Nanobody variants against a bacterial acyl carrier protein

The target was a bacterial acyl carrier protein, one of a family of small helical proteins that shuttle growing acyl chains between enzymes. The nanobody's site lay across its helices, on a hydrophobic surface bordered by charged side chains.

Target sequence: MPHNPGQIFELLVQHTREVIPELEAHEFIPADSLKALGANSMDRADIIMMTMSAISLRCALIDLARAGNMGELAALMHEKLAHA

Starting nanobody sequence: EVQLVESGGGLVQPGGSLRLSCAASRFTFSSYLMYWVRQAPGKGLEWVSEIFPRVGLKGYPDSVKGRFTISRDNAKNTLYLQMNSLRPEDTAVYYCAAYQAGIDDDGKPTQENYRGQGTLVTVSS

Predicted complex (target, then binder):
């Protein structure tokens, strides 16, 4: 089943809340960055890999880790799925 | 001295079940993505299942989805794979593995990956 960027963004949000429960009430916007929200090095990797698994995407972390915010990350994941 | 020791392999008839265990030691088990890979005779490694730290999100390829269930017990540092409805094509050496990654402030990924010595599963009548 294809995932559009908005659906991927919502998965990123879901996984961020699971990894960092303190953000449960935070209102996420595409301009949010995981680093600025307080995700440490391992949290950032976990959230990305959990989201990749949820959308059946297999790509190298280096290809995704350069996104500057959660919206860009979702769009990049969507692009990688289109080429899978 | 990271250690991953698999057990529970053996000979089973098609349609049967086996439960694999992996005892982990000498690392913070609860913070690692744990997974199983297998290698059938004459073939490369195939990813079989994964379970994420903290929230326990699980992943499976279509070839085993619905038949295999991964689980972990962080208090016992143990990973499990329940294999049901086994088929001859599931015959392989099954390896327990542990993975941890990070993405530093500059966006550079780091990673650690460990794999056990494996346990043989033979599905044959």
């Amino acid at each position: 089943m294809p995932h559009n960027p908005g659906q991927i963004f919502e998965l990123l949000v879901q996984h961020t809340r699971e990894v960092i429960p303190e953000l449960e009430a935070h209102e996420f916007i595409p301009a949010d960055s995981l680093k600025a929200l307080g995700a440490n090095s391992m949290d950032r990797a976990d959230i990305i890999m959990m989201t990749m698994s949820a959308i059946s995407l297999r790509c190298a972390l280096i290809d995704l880790a350069r996104a500057g915010n959660m919206g860009e990350l979702a769009a990049l994941m969507h692009e990688k799925l289109a080429h899978a | 001295e990271v250690q991953l020791v698999e057990s529970g392999g053996g000979l089973v008839q098609p349609g049967g079940s086996l439960r694999l265990s992996c005892a982990a030691s000498r690392f913070t088990f609860s913070s690692y993505l744990m997974y199983w890979v297998r290698q059938a005779p004459g073939k490369g490694l195939e990813w079989v299942s994964e379970i994420f730290p903290r929230v326990g999100l699980k992943g499976y390829p279509d070839s085993v989805k619905g038949r295999f269930t991964i689980s972990r017990d962080n208090a016992k540092n143990t990973l499990y794979l329940q294999m049901n409805s086994l088929r001859p094509e599931d015959t392989a050496v099954y390896y327990c593995a542990a993975y941890q990654a990070g993405i530093d402030d500059d966006g550079k990924p780091t990673q650690e990956n460990y794999r056990g010595q494996g346990t043989l599963v033979t599905v044959s009548s």

All binding outcomes here were predictions drawn from modeled complexes, and neither they nor the structures were measured. Numbering is sequential along each chain and follows no antibody scheme.

In the starting model, the binder's CDR2 covered target M49 and M50 and paired charges with target D43, D46 and R58. CDR3 ran along target S41 to A45 and reached target L61 and I62. Each variant was made from, and compared with, the parent sequence, meaning the best design up to that point.

1. This variant combined E to R at position 50, V to R at position 55, L to N at position 57 and I to Y at position 103, and was predicted to be deleterious. Binder E50 had formed a salt bridge with target R58, which an arginine might repel, and the other three residues had supplied hydrophobic packing. The variant could not be placed reliably on the target, and no single change could be blamed.

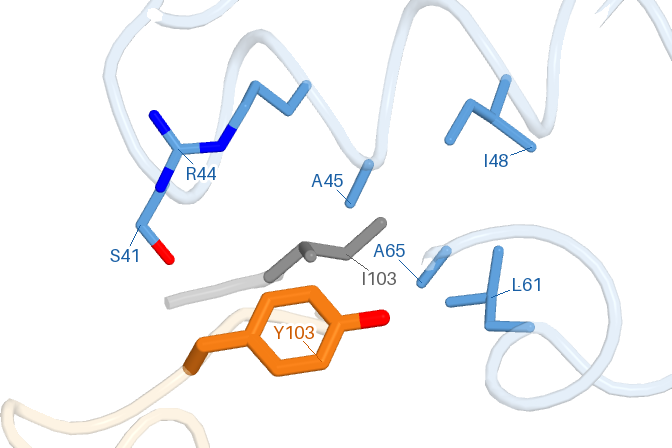
I to Y at position 103, overlaid on the parent pose near target R44 and A45, with the old side chain gray, the new one orange and target residues blue. Throughout, dashed lines are the polar contacts of just the one model drawn; the description keeps to bonds found in a majority of the models.

2. A to V at position 101 was predicted to be deleterious. The alanine's methyl group, in CDR3, had rested against target M49. The valine's contacts were uncertain, but its branched side chain may have needed more room than the loop had beside the helix.

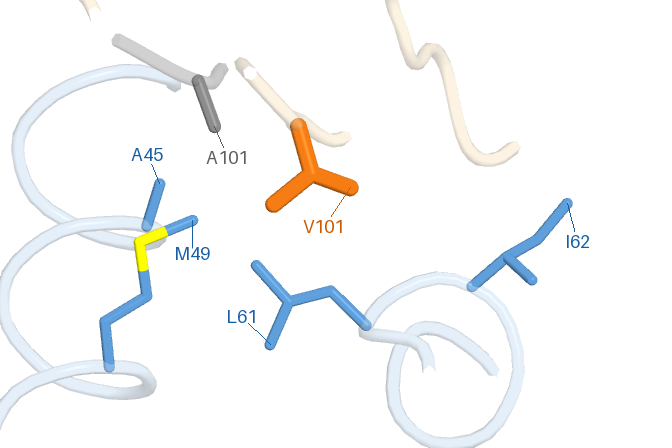
A to V at position 101, with target A45, M49, L61 and I62.

3. Changing V to G at position 55, A to F at position 101, I to L at position 103 and K to L at position 108 gave a deleterious prediction. Binder V55 had touched target E18 and M50, and binder I103 had lain against target R44 and A45, while binder K108 had no consistent partner. No dependable binding geometry emerged, so lost packing and crowding near target M49 were only possible explanations.

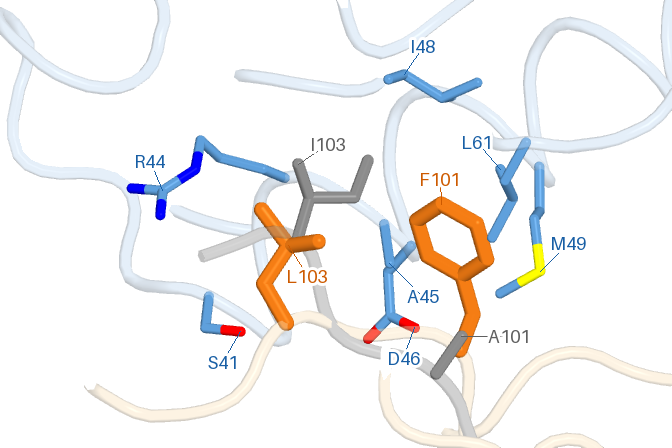
I to L at position 103 and A to F at position 101, overlaid on the parent pose near target R44, A45 and M49.

4. D to Y at position 104 came out as deleterious in the prediction. This CDR3 aspartate had hydrogen-bonded to target R44 through its backbone, which tyrosine could in principle also do. The new model was too uncertain to explain the result, though losing a negative charge near that arginine may have mattered.

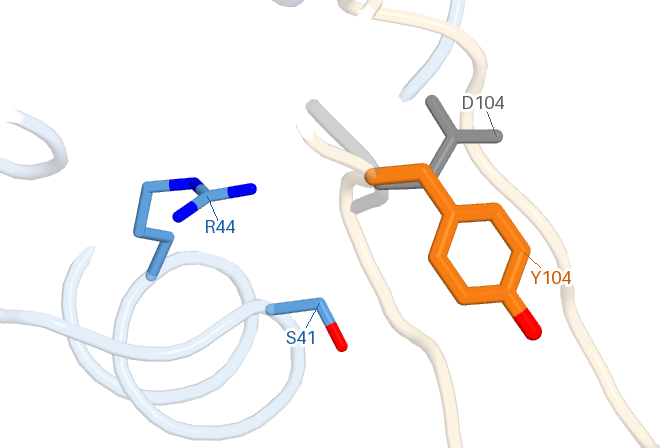
D to Y at position 104, beside target S41 and R44.

5. A to P at position 101 was predicted to be deleterious. The alanine had sat against target M49, whereas the proline could not be located with confidence. Proline adds bulk and restricts the backbone, and either could have disturbed a close fit.

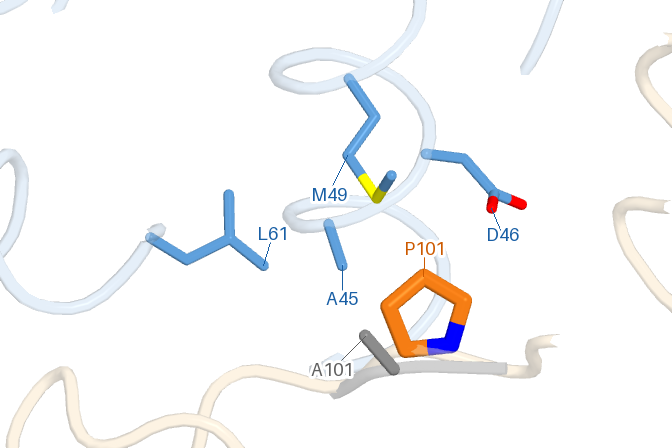
A to P at position 101, with target A45, D46 and M49.

6. For V to H at position 55, the predicted effect was deleterious. The CDR2 valine had fitted against target E18 and M50. The histidine's contacts were unresolved, but its ring was plausibly too large for this edge of the site.

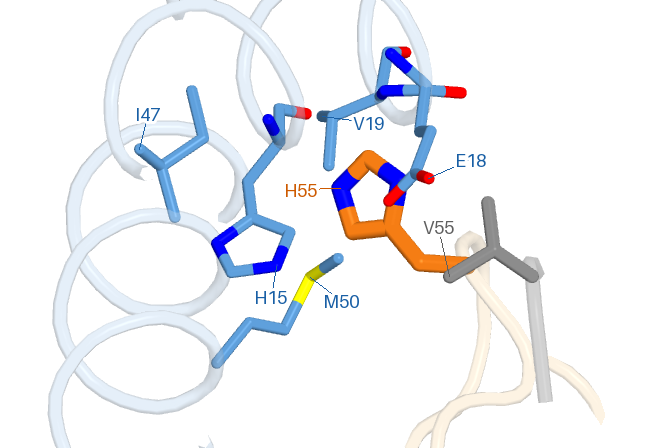
V to H at position 55, overlaid on the parent pose near target E18, V19 and M50.

7. F to R at position 52 was predicted to be deleterious. This CDR2 ring had covered target M49, M50 and S53, and flexible methionine side chains generally pack well on aromatic faces. The variant had no trustworthy placement, but burying a charge on that patch would probably have been costly.

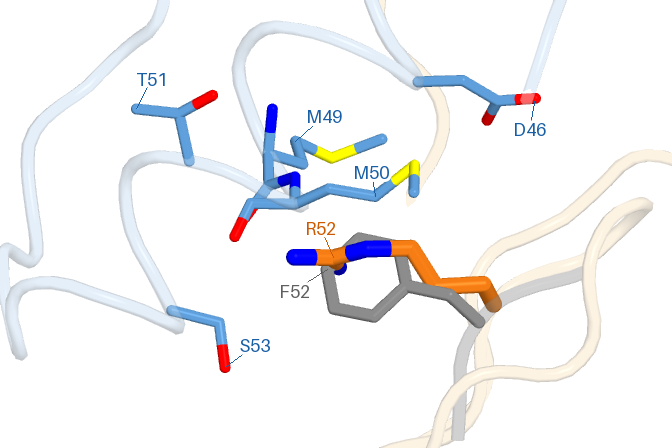
F to R at position 52, with target D46, M49, M50 and S53.

8. The prediction for E to N at position 50 was deleterious. Binder E50 had made a hydrogen bond to target S53 as well as its salt bridge with target R58. Asparagine is shorter and uncharged, so it may have served neither partner well, although the model was too uncertain to show this.

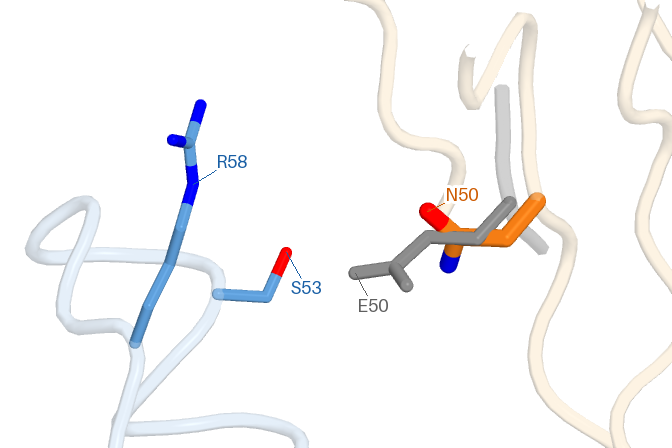
E to N at position 50, with target S53 and R58.

9. G to H at position 59 was predicted to be neutral. The CDR2 glycine had only grazed target S53, while the histidine lay against that serine and hydrogen-bonded to it. The added bond may simply have replaced one with water. The change was not carried forward.

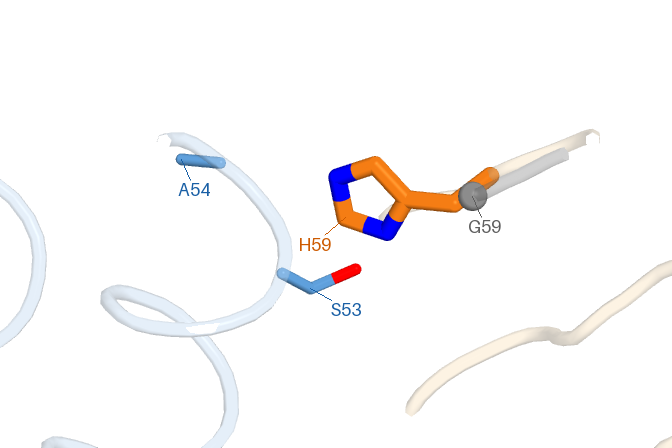
G to H at position 59, beside target S53 and A54.

10. A to N at position 101 had a deleterious predicted effect. Where a methyl group had met target M49, the binder now offered a larger, polar amide. No reliable contacts could be read, but both size and polarity seemed ill suited to that spot.

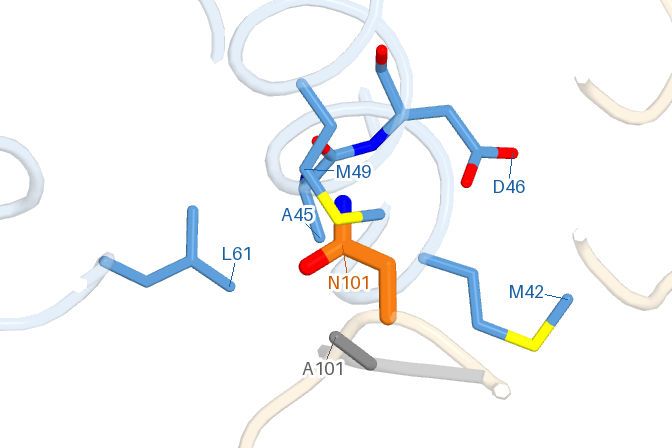
A to N at position 101, overlaid on the parent pose near target A45, D46 and M49.

11. A to W at position 101 was predicted to be deleterious. Tryptophan can pack well on methionine, yet no convincing arrangement replaced the alanine's contact with target M49. Taken with valine, proline and asparagine, this suggested that space was the main constraint here.

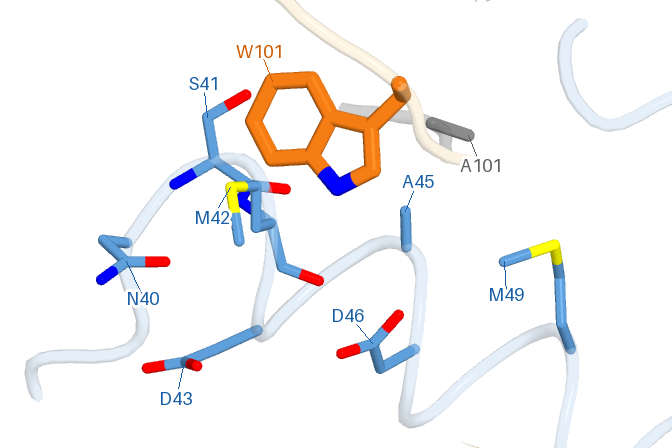
A to W at position 101, overlaid on the parent pose near target M42, A45 and M49.

12. Together, R to P at position 54, I to L at position 103, D to G at position 104 and P to A at position 109 were predicted to be deleterious. Proline could not replace the salt bridges from binder R54 to target D43 and D46. The other changes may have loosened CDR3 along target R44, L61 and I62, but the complex was poorly defined and the effects could not be separated.

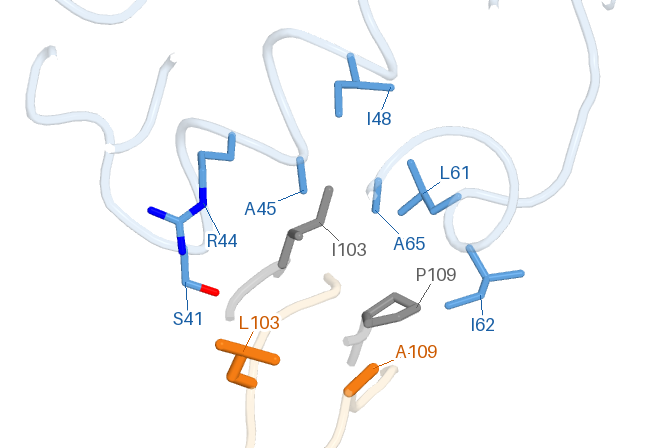
I to L at position 103 and P to A at position 109, overlaid on the parent pose near target R44, L61 and I62.

13. A variant with E to R at position 50, F to L at position 52, I to A at position 103 and G to P at position 107 was predicted to be deleterious. It reversed the charge facing target R58, shrank the side chains covering target M49 and A45, and put a rigid residue where CDR3 had skimmed target I62 and A65. Any of these might have contributed, and the variant's contacts remained unknown.

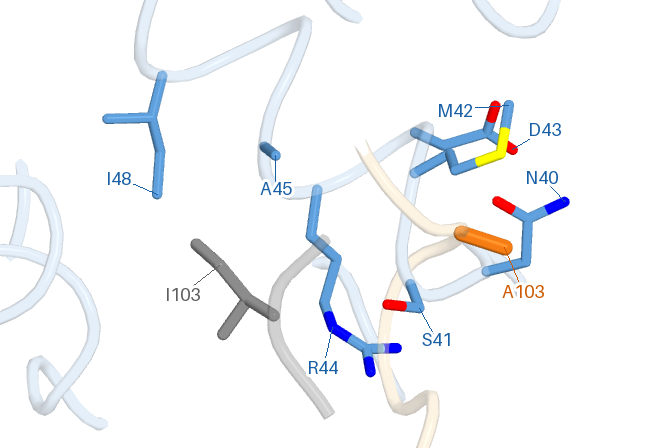
I to A at position 103, overlaid on the parent pose near target S41, R44 and A45.

14. P to V at position 109 was predicted to be strongly beneficial. Both residues packed from CDR3 against target L61 and I62, and binder A101 lost its contact with target M49, so the contacts alone did not explain the gain. Valine may have fitted the aliphatic patch better, or freed the backbone from proline's constraint. This variant became the parent sequence.

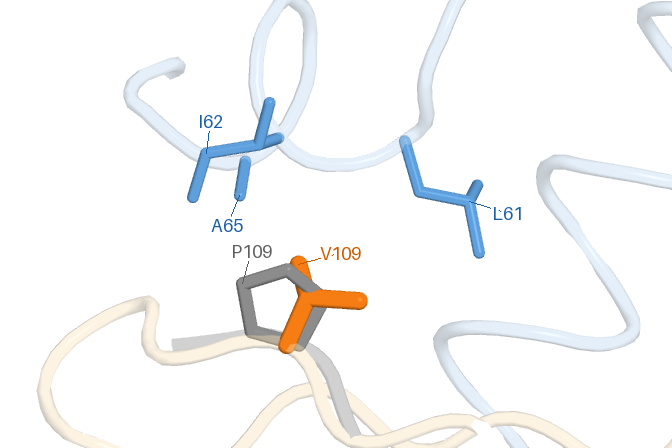
P to V at position 109, with target L61, I62 and A65.

15. The combination of V to S at position 55, Y to K at position 99, Q to F at position 100 and G to A at position 102 was predicted to be beneficial. Binder F100 kept the glutamine's contact with target M42 but offered a more hydrophobic surface, and binder A102 packed against target S41 and M42, which the glycine had hardly reached. Binder K99 lay on target M49 as the tyrosine had, while binder S55 only brushed the valine's former partners.

Elsewhere, binder A101 regained target M49, and binder I103 picked up target L61 while losing one hydrogen bond to target S41. Better coverage of target M42 was a plausible cause of the gain, but no change was isolated. All four were carried forward.

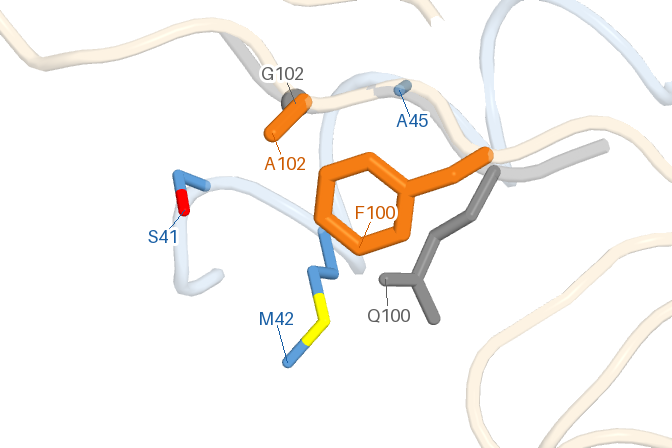
G to A at position 102 and Q to F at position 100, with target S41, M42 and A45.

16. Reverting S to V at position 55 was neutral in the prediction. Valine packed against target E18, V19 and M50, which serine had touched only lightly, but binder I103 lost its contact with target L61. Either small residue seemed acceptable, suggesting that the previous gain had come from the CDR3 changes. The parent sequence kept serine.

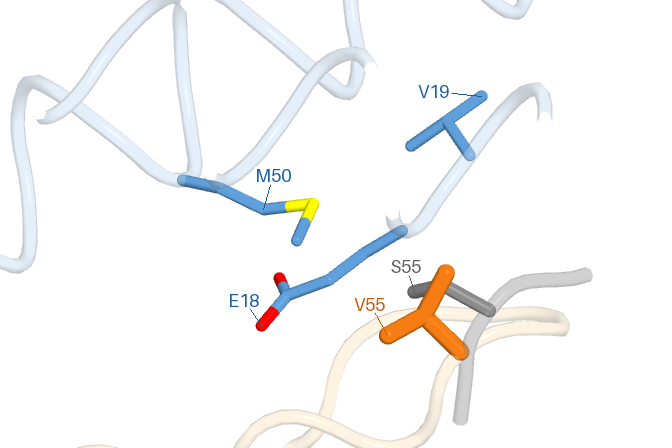
S to V at position 55, with target E18, V19 and M50.

17. L to T at position 57 was predicted to be beneficial. Threonine preserved the leucine's packing against target M50 and added a hydrogen bond to target E18. Nearby in CDR2, binder F52 gained contact with target D46, and binder S55 settled against target V19. Having both a methyl and a hydroxyl probably suited this boundary between nonpolar and charged surface. The change joined the parent sequence.

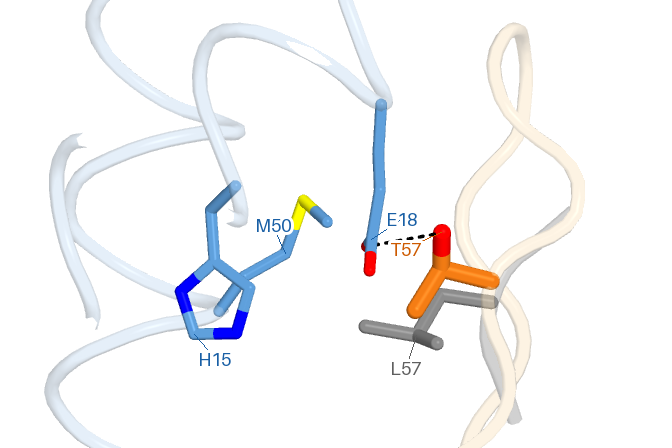
L to T at position 57, with target H15, E18 and M50.

18. Changing F to T at position 52, P to K at position 53, S to M at position 55 and V to Y at position 109 was predicted to be strongly deleterious. Binder F52 had covered target D46, M49 and M50, with binder P53 also on target D46. Binder S55 had fitted against target V19, and binder V109 against target L61 and I62. Losing the CDR2 ring while enlarging three compact residues could have spoiled the fit, but there was no reliable complex from which to apportion the loss. The parent sequence was retained.

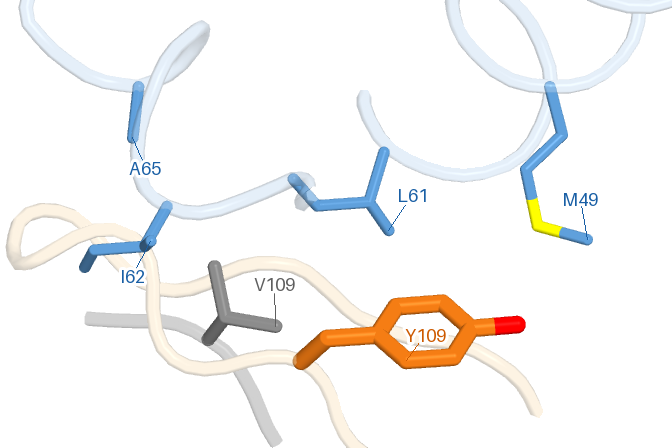
V to Y at position 109, with target M49, L61, I62 and A65.

The best design overall was variant 17, whose predicted binding was far better than that of the start. It differed from the starting nanobody in carrying S55, T57, K99, F100, A102 and V109.

Final nanobody sequence: EVQLVESGGGLVQPGGSLRLSCAASRFTFSSYLMYWVRQAPGKGLEWVSEIFPRSGTKGYPDSVKGRFTISRDNAKNTLYLQMNSLRPEDTAVYYCAAKFAAIDDDGKVTQENYRGQGTLVTVSS

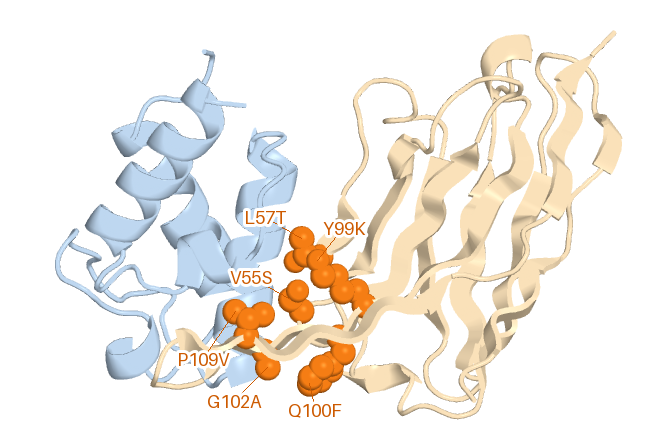
The whole final complex, with the target pale blue, the binder pale orange and side chains that differ from the start as orange spheres.

For this target, the predictions favored closely fitted nonpolar side chains over the hydrophobic surface. The clearest case was valine at binder position 109, against target L61 and I62. Binder F52 supplied an aromatic face for target M49 and M50, and binder A101 a minimal side chain beside target M49. Binder F100 and A102 covered target M42, although they were favored only as part of a group that included binder K99. Binder I103 combined aliphatic packing with backbone hydrogen bonds to target S41 and R44, but was never changed alone.

Around that core, the predictions favored matching polar groups: threonine at binder position 57 for target E18, glutamate at binder position 50 for target S53, and aspartate at binder position 104 near target R44. The final model also kept salt bridges from binder R54 to target D43 and D46, and from binder D105 to target R44, whose separate contributions were untested. Serine and valine served about equally at binder position 55.

On the binder, the predictions argued against enlarging position 101, putting arginine at 52 or histidine at 55, and giving up the acidic residues at 50 and 104. Extra contact alone was a poor guide, since it brought no clear predicted benefit with histidine at 59 or valine at 55.